The target is bacterial peptide deformylase.

Target sequence: MALLKIARMGNPILRKIAEAVPLAEIETPAFQSFIDDLVDTMRDGDGLGLAAPQVHVSKQVVVVESIENERYPDAPSIGLLVLVNPVFKYMSKETRYGWEGCLSVDNLRGKVTRSRAVKLEALDRYGKKMLLDWEGFPAVILQHETDHLRGTLFVDRMKDMTTLCHLEEFSRYWVRKESDDEEDVV

Starting minibinder: MTDEEIFKVFQKAKIEFFEAYDEKLEEYSEEGESDSDELKELYEKYNKFVKENKKDYDRYMELLKEMLR

A model of the two together, with the target as the first chain:
């Protein structure tokens, strides 16, 4: 088990278009060990997702995990998922506008418009086909994480740059901890 | 190629990829489900281009790194 270094915004690796993972590579012990390290790194940073480019590996691998907590009271619990070679099959025209953050964009938050619902095809960590049909907060996570595979950070999608703020200021002025109208944070 | 030509070539390729990808996603949102193979093909086309031009692409990445220093 090893914690991987997180690439920070400005590192060119975050701007590459990732390569697909060959099926033969998926079955290797090295790939499975990498997946374990990626998951450990996501959890260590308290992230809801992490993409391989964020740890200096320009391959189409994403891990996501959303556990119910006070910060995201309306988000469904999503157990650990590993997505290999993900591609969208559907993205809704209806959108939502919500707060996002990223382990590669240290201590910053901003509001981003995303599709409200998506269907995504991928392989699991063992190369088995899976289809995700998600909406709301989970759909935002999928869009955020797969953007990394196309060299895209959430700040690239922001329309109102006045919502870009430090985490401490976000917590003080923007979070409505007990509101039913609370916007999600990725 | 010169450094300027290298920069223009790979920036153009990246922009063309993003435009094609976004256009395809727009079609998905307007027409319902579509075949995911088209998005996979866009990735493959771009990465094949990079692989076939690896020497110049490596220089392109060096140029980007120098710009960020």
């Amino acid at each position: 088990m090893a914690l991987l270094k997180i690439a920070r915004m400005g590192n060119p690796i975050l701007r590459k278009i990732a390569e697909a993972v060959p099926l033969a590579e998926i079955e290797t012990p090295a790939f499975q060990s990498f997946i374990d390290d990626l998951v450990d790194t996501m959890r260590d940073g308290d992230g809801l997702g992490l993409a391989a480019p964020q740890v200096h590996v320009s391959k189409q691998v994403v891990v996501v995990e959303s556990i119910e907590n006070e910060r995201y009271p309306d988000a469904p619990s999503i157990g650990l998922l590993v997505l290999v070679n993900p591609v969208f099959k559907y993205m809704s025209k209806e959108t939502r506008y919500g707060w996002e953050g990223c382990l590669s964009v240290d201590n910053l938050r901003g509001k981003v418009t995303r599709s409200r619902a998506v269907k995504l095809e991928a392989l699991d960590r063992y190369g088995k086909k899976m289809l995700l049909d998600w909406e709301g907060f989970p759909a935002v996570i999928l869009q955020h994480e797969t953007d990394h595979l196309r060299g895209t950070l959430f700040v690239d999608r922001m329309k109102d740059m006045t919502t870009l703020c430090h985490l401490e200021e976000f917590s003080r002025y923007w979070v409505r901890k007990e509101s039913d109208d609370e916007e999600d944070v990725v | 190629m010169t450094d300027e030509e290298i920069f223009k070539v790979f920036q153009k390729a990246k922009i063309e990829f993003f435009e094609a990808y976004d256009e395809k996603l727009e079609e998905y949102s307007e027409e319902g489900e579509s075949d995911s193979d088209e998005l996979k093909e866009l990735y493959e086309k771009y990465n094949k281009f990079v692989k076939e031009n690896k020497k110049d692409y490596d220089r392109y990445m060096e140029l980007l790194k120098e710009m960020l220093r």

Every structure here is a computed model, and whether an edit strengthens, weakens or preserves binding is likewise predicted rather than measured.

## Mutant 1: Y21->F and S36->T

Y21, on the binder's first helix, lies against target R150 and hydrogen-bonds to it. S36, on the second helix, touches target V87 and hydrogen-bonds to target E121. The Y21->F, S36->T variant is predicted to leave the binder less able to bind the target.

The mutant cannot be placed reliably, so its contacts are unknown. Phenylalanine lacks the hydroxyl that presumably bonds to R150, while threonine adds a branch that could crowd V87. Either might be responsible, and the starting design remains the incumbent.

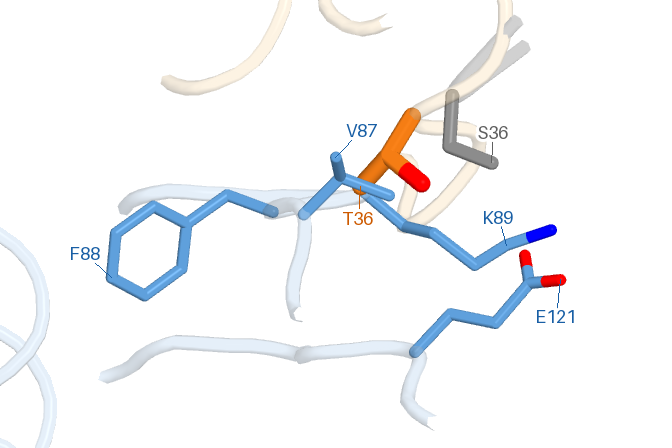
S36->T, overlaid on the earlier design's pose near target V87 and E121, with the old side chain gray, the new one orange and target residues blue. Only one of the repeated predictions is pictured each time, with dashes for its possible hydrogen bonds; the discussion ignores those that don't recur across predictions.

## Mutant 2: Y46->Q and L68->I

Both edits fall on the second helix, where Y46 rests against target I17 and L68, near the C-terminus, meets target P12. The predicted change in binding for this pair is a decrease.

No dependable model of the complex emerges. Glutamine offers I17 a polar amide in place of a broad ring, and isoleucine branches closer to the backbone than leucine, which helices tolerate less well. The two effects cannot be separated, and neither edit is kept.

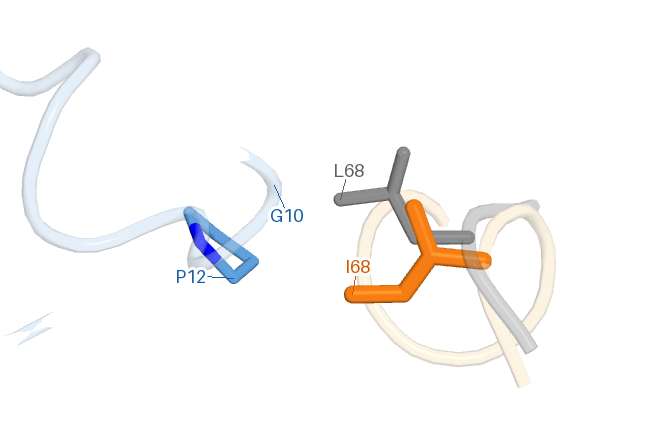
L68->I, overlaid on the earlier design's pose, beside target G10 and P12.

## Mutant 3: Y46->A

Here the tyrosine that contacts target I17 is cut back to a methyl group. When Y46->A is introduced into the incumbent, predicted binding declines.

The binder's position is again uncertain, but this time the loss belongs to a single edit. Alanine suits a helix well, so the likelier cause is the missing nonpolar surface over I17. Y46 stays.

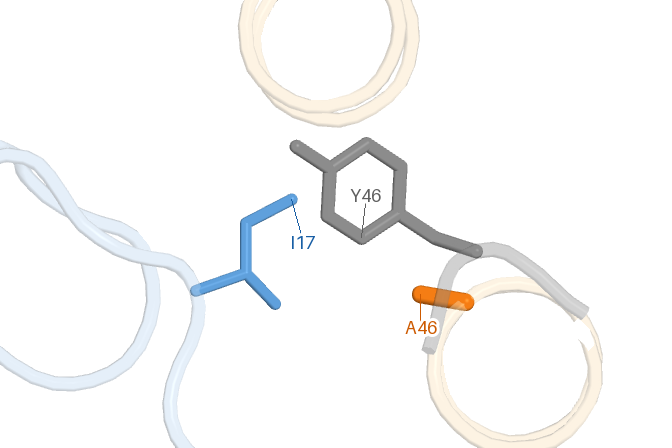
Y46->A beside target I17.

## Mutant 4: K14->F and Y28->L

On the first helix, K14 donates a hydrogen bond to the backbone of target R15, and Y28 lies along target K89 and Y90, in a strand. Binding-wise, the K14->F, Y28->L variant is predicted to be impaired.

There is no trustworthy pose to inspect. Phenylalanine cannot make lysine's side-chain hydrogen bond, and leucine may cover less of the strand than tyrosine does. Either could explain the loss, and both edits are dropped.

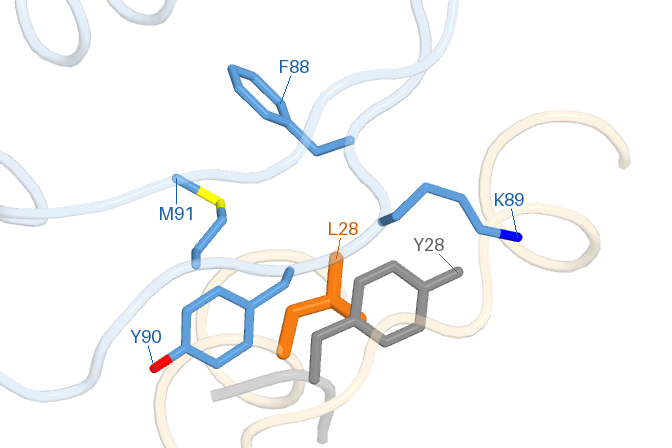
Y28->L beside target F88, K89, Y90 and M91.

## Mutant 5: E33->W

E33 sits in the loop between the binder's helices, touching target K119 and forming a salt bridge with it. The E33->W variant is expected to leave the binder less able to engage the target.

The model does not settle on a binding mode. An indole can lie along a lysine side chain, but it cannot balance the charge, so the lost ion pair is a plausible cause. The added bulk may also matter. The incumbent keeps E33.

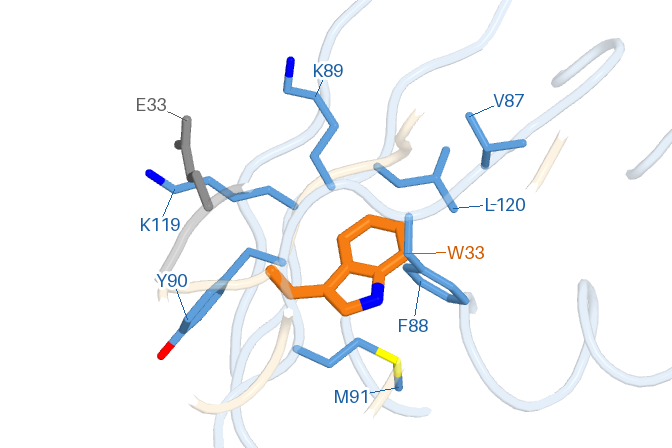
E33->W, overlaid on the earlier design's pose, near target K89 and K119.

## Mutant 6: Y43->W

From the second helix, Y43 reaches target I17, Q60 and R150, residues far apart in sequence that come together in the fold. For Y43->W, the computed change in binding is a decrease.

The new ring's contacts cannot be read with confidence. Tryptophan is still aromatic, but it is wider and has no phenolic hydroxyl, which suggests that this site is particular about shape or polar groups. The edit is discarded.

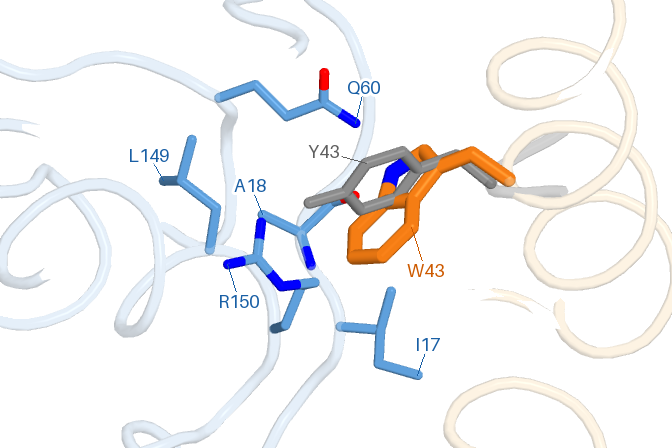
Y43->W, overlaid on the earlier design's pose, among target I17, Q60 and R150.

## Mutant 7: F18->Y and Y46->F

One ring gains a hydroxyl and another loses one. F18, on the first helix, leans against target R150, while Y46 covers target I17. With F18->Y and Y46->F in the incumbent, modelled binding declines.

These conservative edits yield no reliable pose. A longer side chain at 18 might crowd R150, or the hydroxyl of Y46 might matter in a way its contacts do not reveal. The pair cannot tell us which, and neither is carried forward.

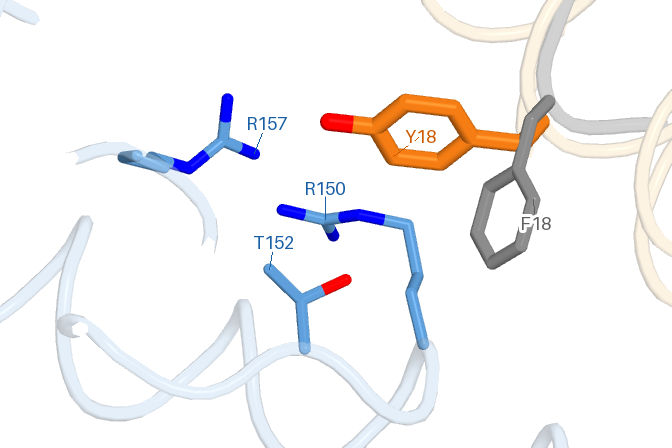
F18->Y, overlaid on the earlier design's pose, near target R150, T152 and R157.

## Mutant 8: E33->F

The loop glutamate that pairs with target K119 now becomes phenylalanine. In terms of binding, the E33->F variant is predicted to be impaired.

As with tryptophan, the complex is poorly defined. Rings of two sizes give the same outcome, which points toward the loss of the carboxylate, although a loop that dislikes aromatic bulk would also fit. E33 is retained.

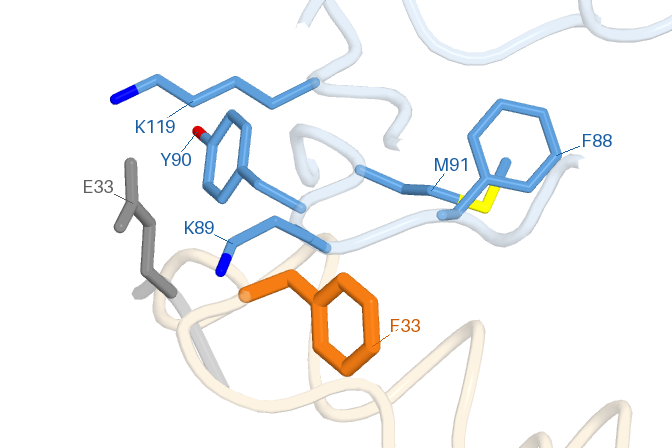
E33->F, overlaid on the earlier design's pose, near target K89 and K119.

## Mutant 9: L68->F

The leucine touching target P12 is exchanged for a larger, flatter side chain. The L68->F variant is predicted to make the binder less able to bind.

No convincing placement is found. Aromatic rings often stack well on proline, so general chemistry would not have forecast this. Leucine's shape may simply fit better, a reading consistent with the earlier mutant containing isoleucine. The incumbent is still the starting design.

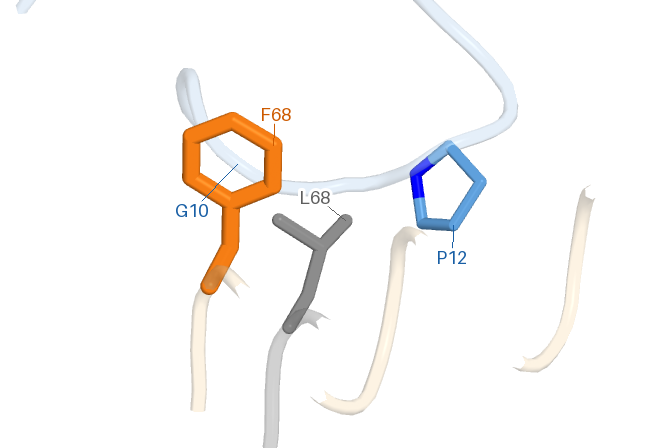
L68->F beside target G10 and P12.

## Mutant 10: F18->L

The ring that leans on target R150 is replaced by a smaller aliphatic side chain. The predicted change in binding for F18->L is a large increase.

L18 still lies against R150, so the contacts alone do not explain the gain. Binder F17, Y21 and Y43 also surround that arginine, and leucine may relieve crowding among the rings. That would fit the decline when tyrosine occupied this position, though that mutant carried another edit. F18->L is kept, and this mutant becomes the incumbent.

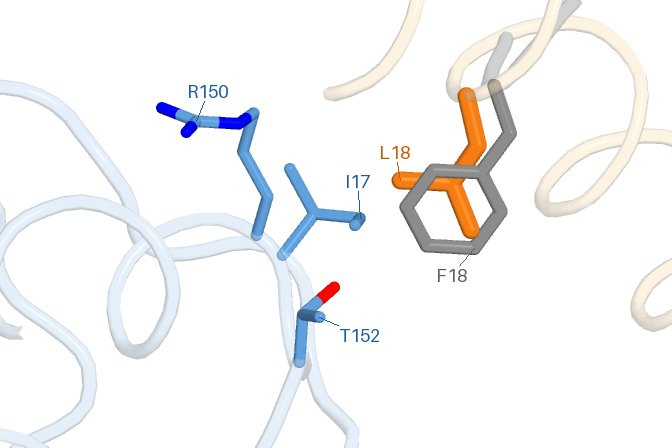
F18->L near target I17, R150 and T152.

## Mutant 11: E19->K and N47->H

Binder E19, on the first helix, has no persistent contact with the target. N47, on the second, hydrogen-bonds to the backbone of target A18 and touches the target's own E19. When E19->K and N47->H enter the incumbent, predicted binding improves.

H47 keeps those interactions, adds a hydrogen bond to the backbone of target I17, and rests against that residue as well. Binder K19 still has no steady partner. The imidazole's fuller engagement of this target loop is an attractive explanation, but the charge reversal could act indirectly, so neither edit can claim the gain alone. Both are carried forward.

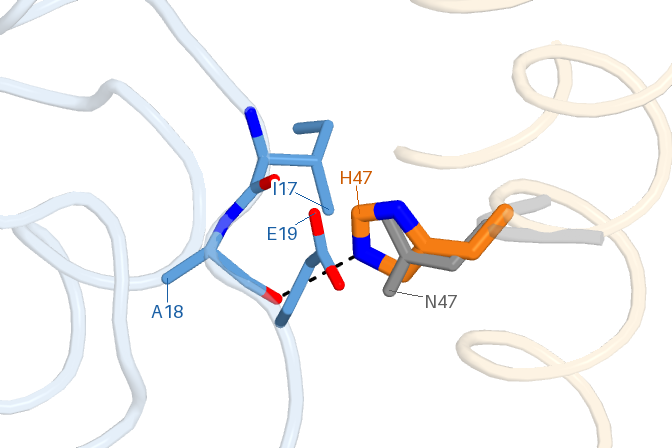
N47->H beside target I17, A18 and E19.

## Mutant 12: S34->G

S34, in the binder's loop, makes a main-chain hydrogen bond with target K89, and its side chain also bonds to that residue's backbone. Binding-wise, the S34->G variant is predicted to be improved.

G34 preserves the main-chain bond and gives up the side-chain one, so the gain does not come from an added contact here. Glycine can adopt backbone angles that are awkward for serine, and it may let the loop meet the target strand with less strain. The edit joins the incumbent.

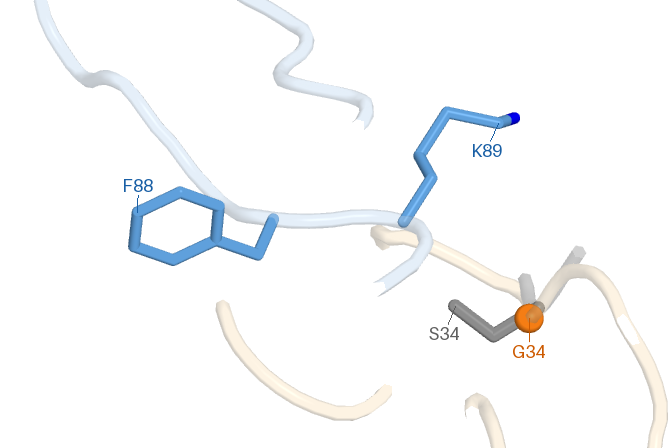
S34->G beside target F88 and K89.

## Mutant 13: F17->Y and K65->E

F17, on the first helix, spans target I17 and R150. K65, late in the second helix, rests on target P12. The F17->Y, K65->E variant is expected to leave the binder much less able to bind the target.

Y17 keeps I17 but loses R150, and E65 only grazes P12. The unedited Y43 also shifts. It leaves target Q60 and R150, breaking a hydrogen bond it makes to R150 in the incumbent, and instead touches target E19 and A20 and bonds to the A20 backbone.

The added hydroxyl at 17 may disrupt the cluster around R150, but the shorter, acidic side chain at 65 could share the blame. Both edits are dropped.

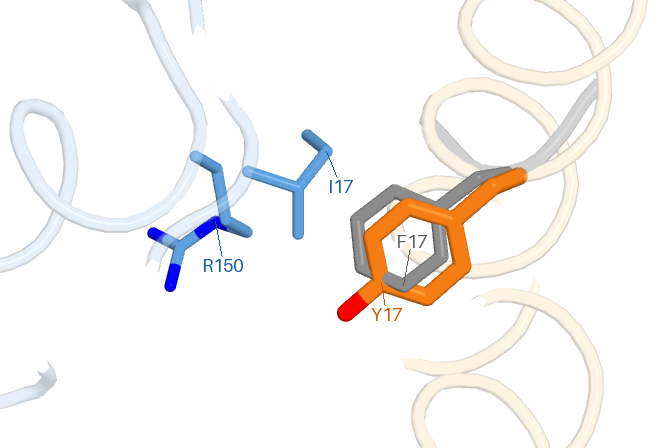
F17->Y beside target I17 and R150.

## Mutant 14: F17->R and Y43->E

F17 and Y43 both contact target I17 and R150, and Y43 also touches target Q60 and hydrogen-bonds to R150. For this pair of edits, the computed change in binding is a large decrease.

The mutant has no credible pose. Both rings give way to charged groups, probably stripping nonpolar cover from I17, and an arginine at 17 could repel R150. The incumbent is unchanged.

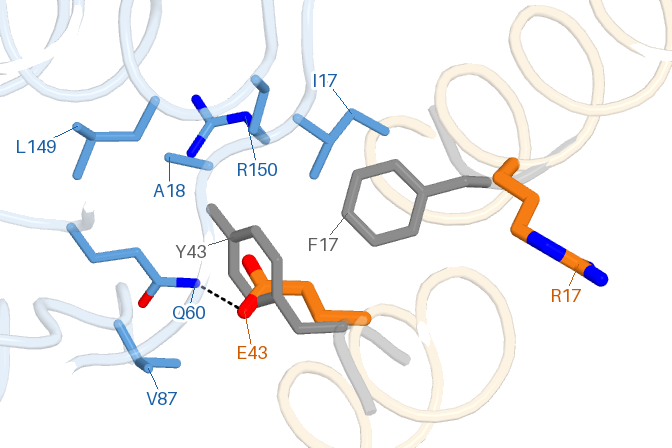
Y43->E and F17->R near target I17, Q60 and R150.

## Mutant 15: Y43->E

The same glutamate is tried with F17 intact, replacing only the tyrosine that bridges target I17, Q60 and R150. When Y43->E alone is introduced into the incumbent, predicted binding declines.

E43 hydrogen-bonds to Q60 but loses I17 and R150, forming no salt bridge with the arginine. Elsewhere, binder L39 loses target F88, and H47 loses its bond to the I17 backbone. Together with the tryptophan result, this suggests that tyrosine's particular shape and hydroxyl organize the site. The drop is smaller than in the double mutant, implying that F17->R added damage there. Y43 stays.

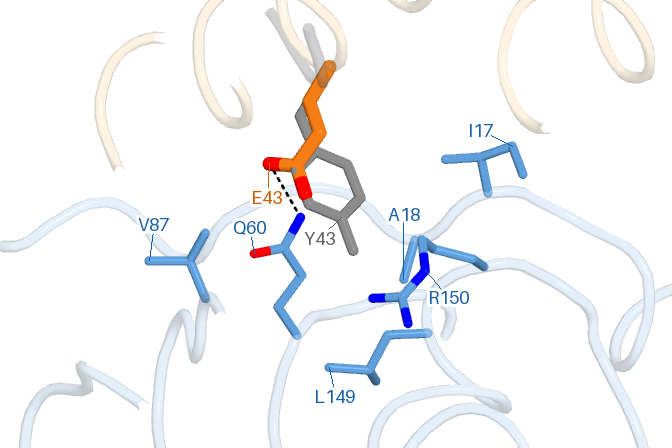
Y43->E among target I17, Q60 and R150.

## Mutant 16: Y28->K and E30->F

Near the end of the first helix, the incumbent's Y28 lies against target K89, while E30 makes only marginal contact with target K93. As for binding, the Y28->K, E30->F variant is predicted to be severely impaired.

K28 touches F88 and K89, and F30 settles against K93, but binder L39 loses F88. Together the edits add positive charge and remove negative charge opposite a lysine-rich stretch of the target, which may outweigh the new contacts. Their separate effects are unknown, and neither is kept.

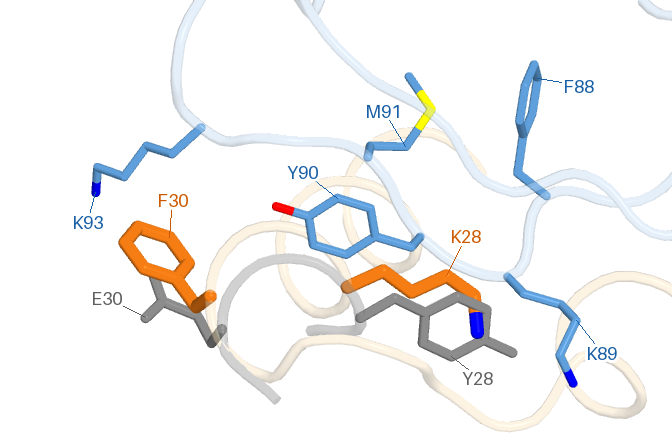
Y28->K and E30->F near target F88, K89 and K93.

## What the target asks of a binder

The best design is mutant 12, which carries F18->L, E19->K, N47->H and S34->G. It is predicted to bind far better than the start, and its interface is modelled with confidence.

Final sequence: MTDEEIFKVFQKAKIEFLKAYDEKLEEYSEEGEGDSDELKELYEKYHKFVKENKKDYDRYMELLKEMLR

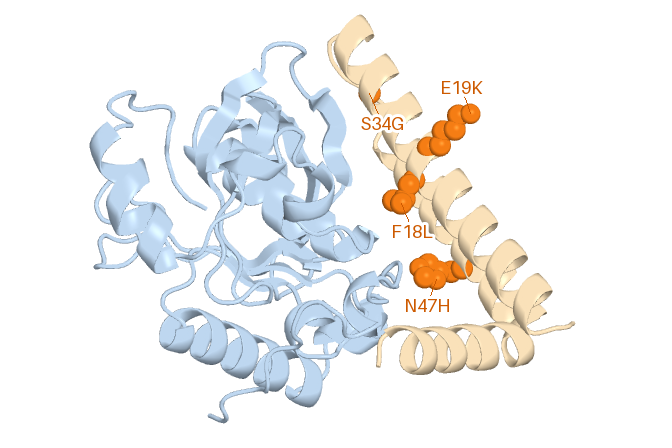
The whole final complex, with the target pale blue, the binder pale orange and side chains that differ from the start as orange spheres.

Around target I17 and R150, the predictions favor a close-fitting, largely aromatic cluster: binder F17, Y21, Y43 and Y46, with the smaller leucine at 18. Y21 and Y43 also hydrogen-bond to R150, while K14 and H47 bond to the neighboring target backbone. Single edits support L18, Y43 and Y46 directly, whereas K14, F17, Y21 and H47 were tested only in pairs.

Along the target strand from V87 to M91, the models favor glycine at binder position 34 and an acid at 33, which in the final design pairs with both K89 and K119. Binder L25, Y28 and L39 supply nonpolar contact, and S36 and K40 engage target E121. At the P12 patch, binder M61, L64, K65 and L68 provide aliphatic surface, with leucine preferred to phenylalanine at 68.

The predictions argue against enlarging or charging position 43, trimming 46 to alanine, or replacing the acid at 33 with a ring. Less directly, they discourage polar additions at 17 and extra positive charge facing the target's lysines.